The target was a HEPN domain-containing protein from Eubacteriales. Its binding site was mostly helical, with adjoining loops, and combined a cluster of lysines, a stretch of polar residues and a small hydrophobic patch.

Target sequence: MIKNNYLDIAKNDLAYLESVLASGNTFYNQLAVQCQQVAEKYLKGYLEACFLDEDVSDLLRKHNMKKIASRMNSWKPELSLDTVGLAYLTDFYYDARYPGDDFYTVTKEDFEKCQSIMYDTISKLNELPIN

Starting antibody Fv: VH: QITLKESGPTLVKPTQTLTLTCTVSGFSLTDFDINWIRQPPGKALEWLGVISHKDAAAYNAAFMSRLTITKDNSKNQVVLTMNNMDPVDTATYYCARVLEANVTDAFAYWGQGTLVTVSS VL: DIQMTQSPSSLSASVGDRVTITCKASQDIDDDLAWYQQKPGKAPKLLIYDASTRATGVPDRFSGSGYGTDFTFTISSLQPEDIATYFCQQYESFPFTFGQGTKLEIK

Predicted structure:
């Protein structure tokens, strides 16, 4: 049962992504978008759960994961989120989904980079205590 | 004491590859990102790219096809490689470090810069 | 790319004057803006970051303000050693971009 909060939705999205990868899926544009969505929802899930003393409402409306992660790092320096990697991953929300000048066909190598960034982010966030 | 110093050739012929090394001291490359920025004579600064403490790299799209940034954490060195140099690439090249890792991308620490001239 | 437009491109003022330089971003950059001083033959020196925070060791006469797209850098009382070119920089998104600079001279 998915609860109506970012972290539960992120965990469900990750389970879906891992299921389709286990089946041998190679639709790299869609897979990269899933990596981006999982990472963003994980960041926002931890903002909701672990940053209770902060006003996070503005960050919850953003899609720029570099900015979200930079602010989280300023509040909890031990996180050391990779803002360069998250900036790279941020672009796939639009560039892999919509036609236009910035449209990008995702290679296997690009997807593996997206996947690595996603898991690195999840690993760092999971070190935070959840109340 | 935090220092950065650029080293490499000061004269390059058109079509040749430029290789510049940034040697750092007073901090670890496993903790801080290193940025490359250049300034053509009398013109604005241009950001070239960054290599993160996690070895992720990002590049300015204007240079992306011919630019590579690599590093060796044990040697405290970051290397800029730029292929197919042209006279318009004549500039002072800087490496720089941010004030606070992964929090703000304001450049508090700069190397002295090295002027690279591209001419026949 | 986010374009940073500085105004004016050059400025001449007297010692003791209040000097104001503006920087306009082509899109919202929150407070992700820095101001630098650069003297001939030298690397830029960071003065202001996060739009309004002075870097360590920077004199109180230097200040910055703004949020979103419109930013202002002020020298409250110009000193002879403030002759330099001043640049803004955004770091909201890659590529990081710089203003074209404002050359400040003393009459």

Binder residues are marked HC (heavy chain) or LC (light chain) and numbered sequentially along each chain, not by an antibody numbering scheme. All structures and outcomes were computational predictions, not laboratory measurements. Each step mutated the template, meaning the best design up to that point.

In the starting model, CDR-H2 lay against target Asp82 and Val84, while CDR-H3 reached target Lys66, Asn73, Ser74 and Thr83. Aspartates in CDR-L1 paired with target Lys62 and Lys67, and CDR-L3 gathered around target Lys66.

## Step 1: HC Val50 to Phe

Mutating HC Val50 to Phe was predicted to be highly damaging and was not kept. The valine, in CDR-H2, had rested against target Val84, whereas the variant could not be placed on the target with confidence. The aromatic ring was probably too large for this position.

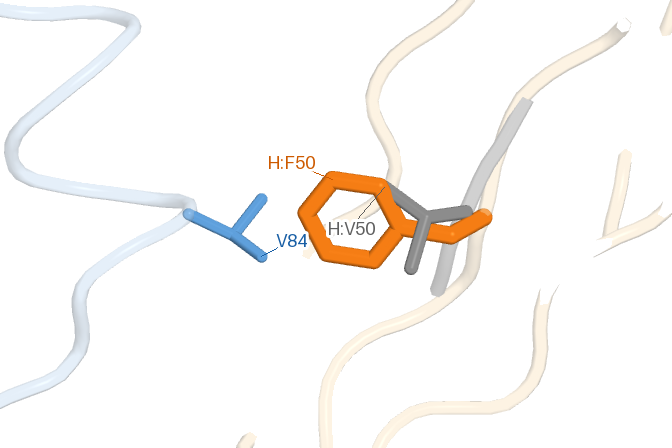
HC Val50 to Phe near target Val84, overlaid on the template's pose, with the old side chain gray, the new one orange and the target blue. Here and below, any dashes link polar atoms that lie close in one sampled model; only those that persist from model to model count as bonds in the text.

## Step 2: LC Phe94 to Tyr

LC Phe94 to Tyr scored level with the template, which stayed unchanged. This CDR-L3 ring still lay against target Lys66 and Ala87 but no longer against Val84. Elsewhere, LC Asp30 gained a salt bridge to target Lys67 and LC Glu92 lost a hydrogen bond to target Asn64, changes that may have offset each other.

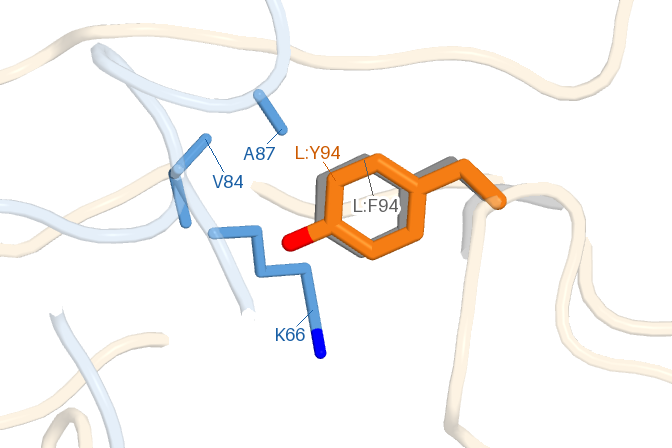
LC Phe94 to Tyr, with target Lys66, Val84 and Ala87.

## Step 3: HC Ala58 to Leu

HC Ala58 to Leu was predicted to stabilize the complex, and the variant became the template. The alanine, in CDR-H2, had only grazed target Val84, but leucine reached target Tyr88. The longer nonpolar side chain probably helped by covering more of the hydrophobic patch.

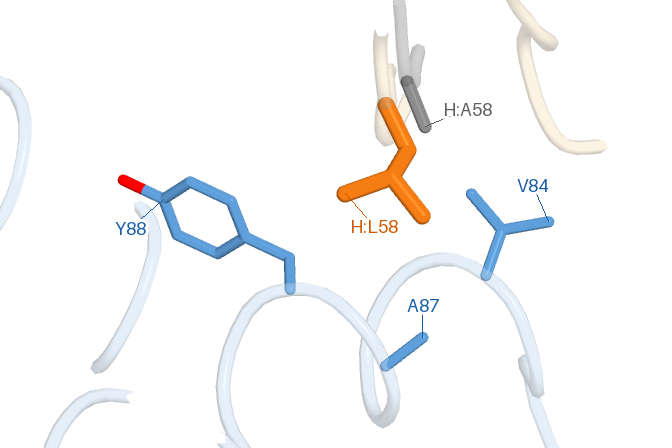
HC Ala58 to Leu, with target Val84, Ala87 and Tyr88.

## Step 4: LC Phe94 to Gln

The LC Phe94 to Gln variant was expected to be a weaker binder and was set aside. Phenylalanine had fitted closely against target Lys66 and Ala87, which glutamine only skimmed. A flexible polar amide seemed a poor substitute for a ring beside an alanine methyl group and the hydrocarbon stem of a lysine.

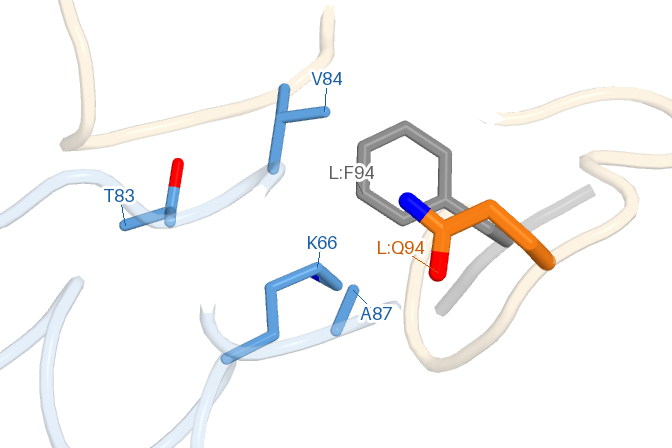
LC Phe94 to Gln, with target Lys66, Thr83, Val84 and Ala87.

## Step 5: HC Asn102 to Tyr

HC Asn102 to Tyr was predicted to be tolerated but was not adopted. In the template's model, this CDR-H3 asparagine sat against target Asn73. Tyrosine kept that contact, extended to target Pro77 and Ser80, and hydrogen-bonded to the serine. The broader contact brought no predicted advantage.

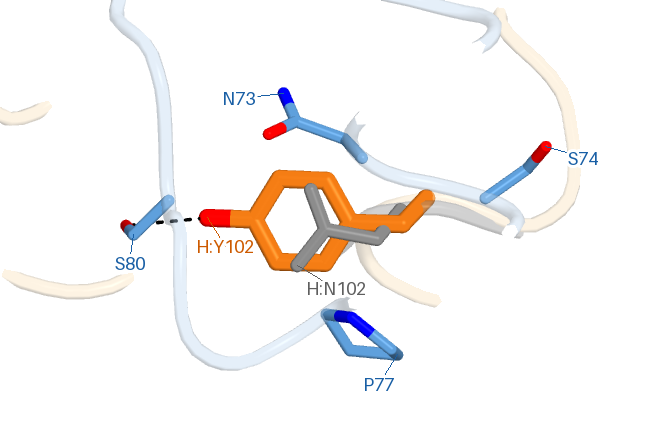
HC Asn102 to Tyr, with target Asn73, Ser74, Pro77 and Ser80.

## Step 6: HC Ala57 to Ile

HC Ala57 to Ile scored above the template and was carried forward. Both residues made only glancing contact with target Val84 and Tyr88, so direct packing did not explain the gain. However, neighboring HC Ala56 settled against target Val84, and HC Lys54 no longer lay near the like-charged target Lys124. The benefit may have come from a small adjustment of CDR-H2.

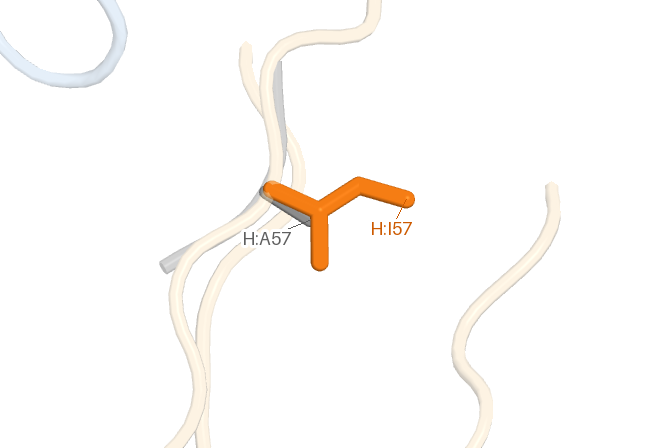
HC Ala57 to Ile, with no target residue near enough to be drawn.

## Step 7: HC Asn102 to Ser

Changing HC Asn102 to Ser was expected neither to help nor to hurt, so asparagine stayed. In this template it had hydrogen-bonded to target Thr83 and, through its backbone, to target Asn73. Serine touched target Pro77 instead, and HC Val103 lost its packing against target Asn73 and Ser74. A new hydrogen bond between HC Asp105 and target Ser70 may have partly compensated.

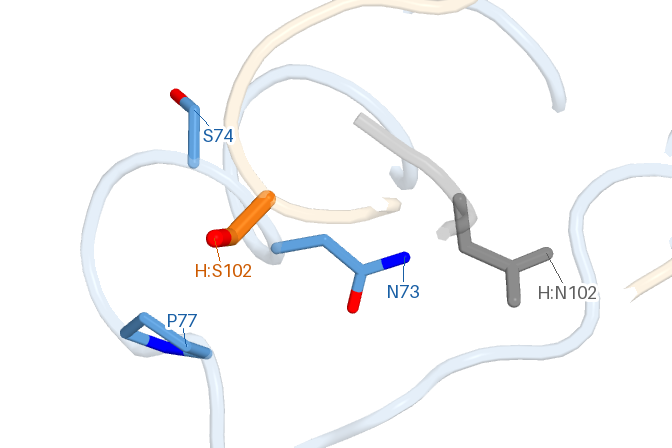
HC Asn102 to Ser, with the template overlaid on the new pose beside target Asn73, Ser74 and Pro77.

## Step 8: HC Asp33 to Asn

HC Asp33 to Asn, in CDR-H1, was predicted to be advantageous and entered the template. Either side chain merely brushed target Val84, but HC His53 gained a hydrogen bond to target Ser80. Removing a negative charge may have eased the approach to the target loop carrying Ser80 and the acidic Asp82.

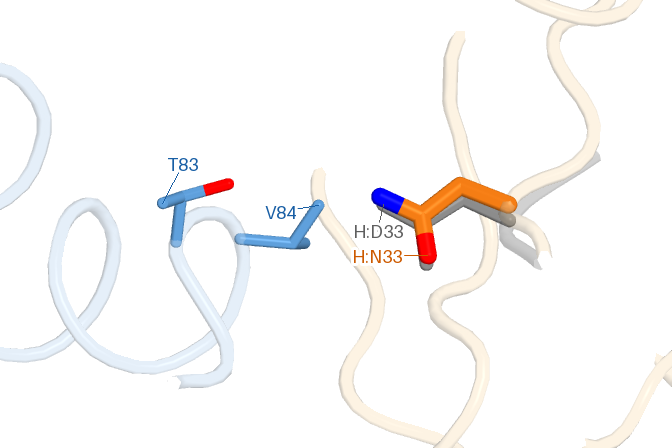
HC Asp33 to Asn, with target Thr83 and Val84.

## Step 9: LC Phe94 to Tyr

Repeated on the updated template, LC Phe94 to Tyr was again predicted to be neutral and was not retained. Both rings lay against target Lys66 and Ala87, suggesting that the aromatic surface mattered and the hydroxyl added little.

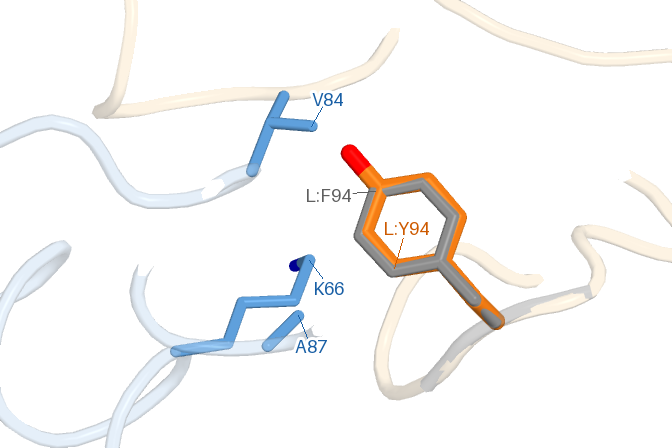
LC Phe94 to Tyr, with target Lys66, Val84 and Ala87.

## Step 10: HC Asp105 to Ala

HC Asp105 to Ala was predicted to destabilize the complex and was dropped. The CDR-H3 aspartate had formed a salt bridge with target Lys66, while alanine made no consistent contact. LC Asp30 also lost its pairing with target Lys62. The backbone of LC Glu92 gained a hydrogen bond to target Lys66, but this apparently could not replace the missing countercharge.

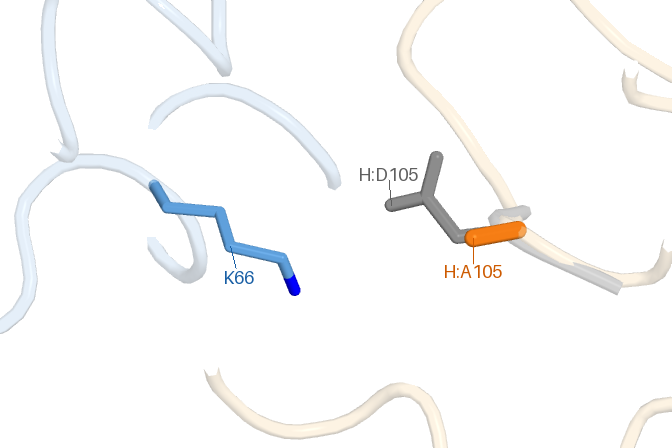
HC Asp105 to Ala, with target Lys66.

## Step 11: HC Ser52 to Thr

HC Ser52 to Thr scored far below the template and was rejected. Threonine preserved the packing against target Val84 but lost serine's hydrogen bond to target Asp82. HC His53 and HC Lys54 also lost their packing against that aspartate, and the histidine's bond to target Ser80 disappeared. New contacts from LC Asp31 and LC Asp32 to target Lys67 did not compensate. The extra methyl group probably crowded a closely fitted part of CDR-H2.

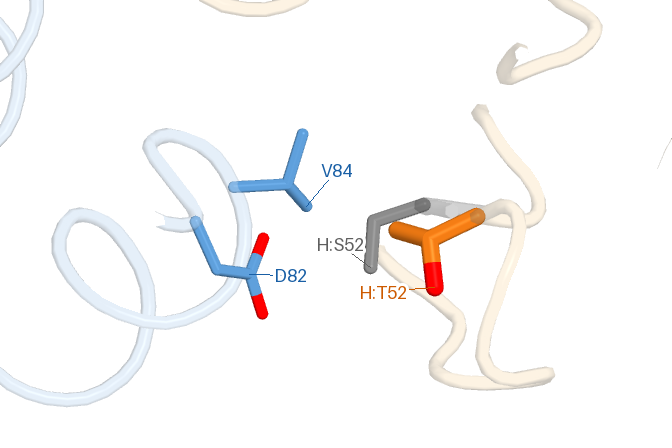
HC Ser52 to Thr, with target Asp82 and Val84.

## Step 12: LC Asp30 to Gly

LC Asp30 to Gly was predicted to be tolerated, leaving the template as it was. The aspartate had formed salt bridges with target Lys62 and Lys67, and glycine had no lasting contact. Those pairings apparently contributed little, as is common where water competes for charged groups.

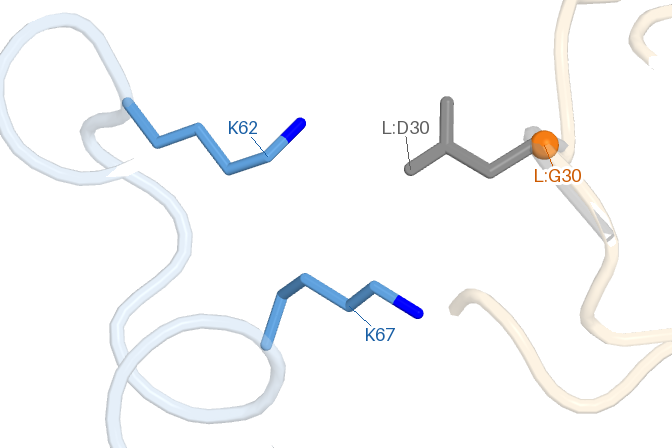
LC Asp30 to Gly, with target Lys62 and Lys67.

## Step 13: LC Asp30 to Gln

The LC Asp30 to Gln variant scored about the same as the template and did not replace it. The salt bridges to target Lys62 and Lys67 gave way to faint contacts, while HC Asn102 gained packing against target Leu81. As with glycine, the result suggested that this position did not need a charge.

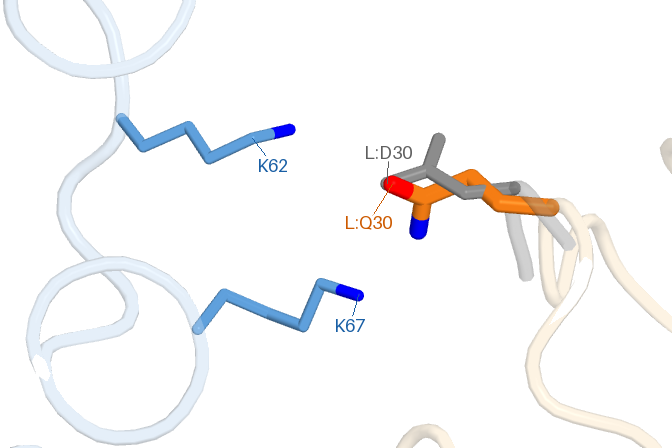
LC Asp30 to Gln, with target Lys62 and Lys67.

## Step 14: LC Asp32 to Glu

No appreciable change was predicted for LC Asp32 to Glu, and aspartate was retained. Both acids formed a salt bridge with target Lys67. The flexible lysine could presumably accommodate the longer partner.

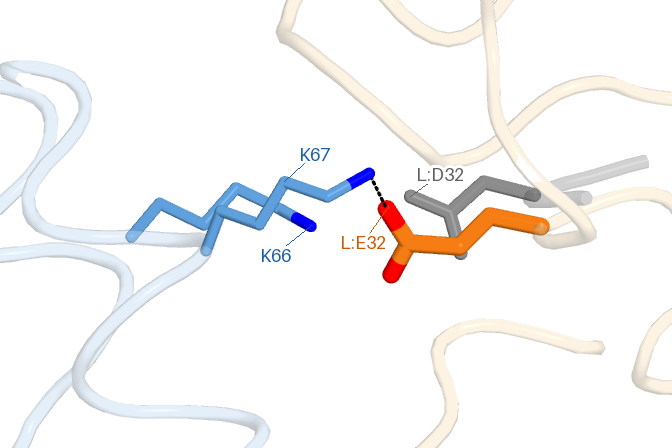
LC Asp32 to Glu, with target Lys66 and Lys67.

## Step 15: HC Ser52 to Val

HC Ser52 to Val was expected to give a much weaker binder and was discarded. Valine still met target Val84 but had no hydroxyl to offer target Asp82. HC His53 lost its bond to target Ser80, HC Lys54 left target Asp82, and HC Ala56 shifted from target Val84 to Tyr88. LC Asp31 and LC Asp32 again gained contacts with target Lys67. Because threonine had fared similarly despite its hydroxyl, branching at the beta carbon was the likely shared problem.

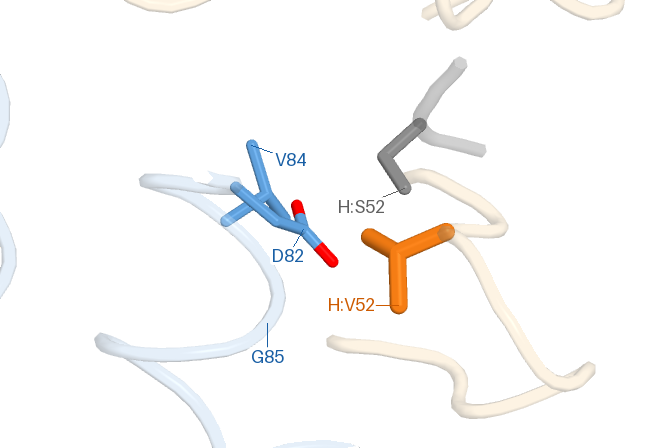
HC Ser52 to Val, with target Asp82, Val84 and Gly85.

## Step 16: HC Asn102 to Phe

HC Asn102 to Phe was expected to hurt and was not carried forward. The backbone bond to target Asn73 survived, and the ring lay against target Asn73 and Ser80, but hydrogen bonding to target Thr83 was lost. So were the HC His53 bond to target Ser80 and the HC Lys54 contact with target Asp82. Since tyrosine and serine had been tolerated, albeit on earlier templates, the lack of a polar group seemed a likelier cause than size.

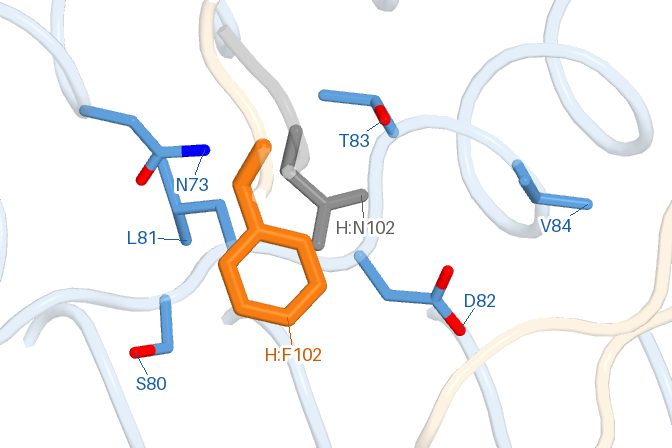
HC Asn102 to Phe, with target residues including Asn73, Ser80, Asp82 and Thr83.

## Step 17: HC Val50 to Lys

HC Val50 to Lys was predicted to destabilize the complex severely, and valine remained. Valine had packed against target Val84, but the variant yielded no reliable binding arrangement from which to read contacts. Lysine, like phenylalanine, probably exceeded the available space, and its charge would be costly beside a nonpolar surface.

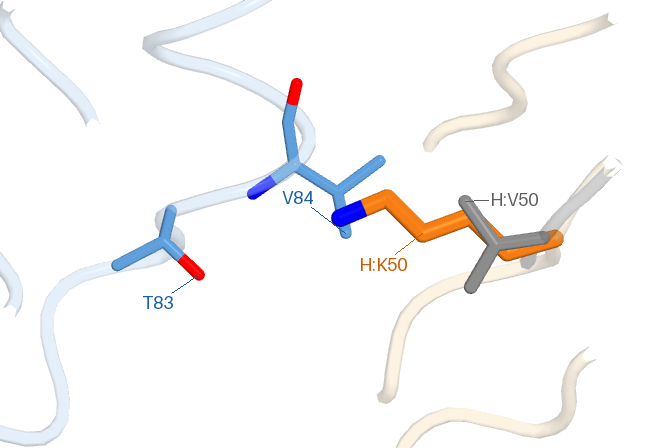
HC Val50 to Lys, overlaid on the template's pose, with target Thr83 and Val84.

## The final design and the target's preferences

The best design was the template established at step 8, which combined HC Ala58 to Leu, HC Ala57 to Ile and HC Asp33 to Asn. It scored far above the starting Fv, and its interface was predicted with confidence.

Final sequence: VH: QITLKESGPTLVKPTQTLTLTCTVSGFSLTDFNINWIRQPPGKALEWLGVISHKDAILYNAAFMSRLTITKDNSKNQVVLTMNNMDPVDTATYYCARVLEANVTDAFAYWGQGTLVTVSS VL: DIQMTQSPSSLSASVGDRVTITCKASQDIDDDLAWYQQKPGKAPKLLIYDASTRATGVPDRFSGSGYGTDFTFTISSLQPEDIATYFCQQYESFPFTFGQGTKLEIK

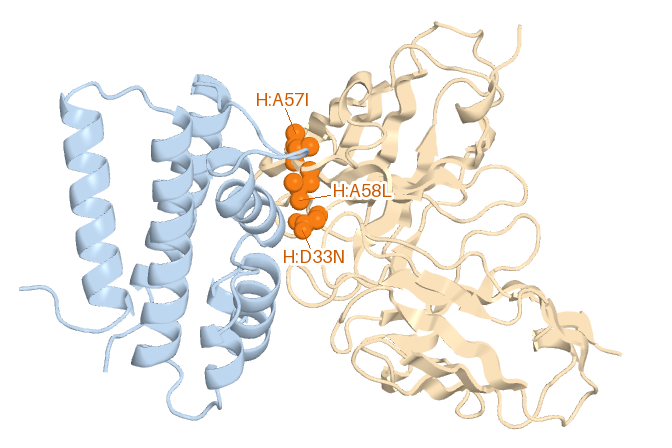
The whole final complex, with the target pale blue, the binder pale orange and the side chains that differ from the start as orange spheres.

The predictions favored a close fit between CDR-H2 and the target surface around Asp82, Val84 and Tyr88. This meant a compact nonpolar residue at HC Val50, a small unbranched hydrogen-bond donor at HC Ser52, and larger aliphatic side chains at HC Ile57 and HC Leu58. Neutral HC Asn33 was preferred to aspartate, although its benefit, like that of HC Ile57, appeared to be indirect.

Around target Lys66, the predictions favored an acid at HC Asp105 and an aromatic ring at LC Phe94, where tyrosine served equally well. Other positions were more permissive: LC Asp30 could lose its charge, LC Asp32 could be either acid, and HC Asn102 could give way to a small or large side chain bearing a hydroxyl.

The changes most strongly disfavored were bulky or long charged replacements for HC Val50 and beta-branched replacements for HC Ser52. Smaller but clear predicted penalties came from removing the HC Asp105 carboxylate, exchanging the LC Phe94 ring for an amide, or putting a purely nonpolar ring in place of HC Asn102.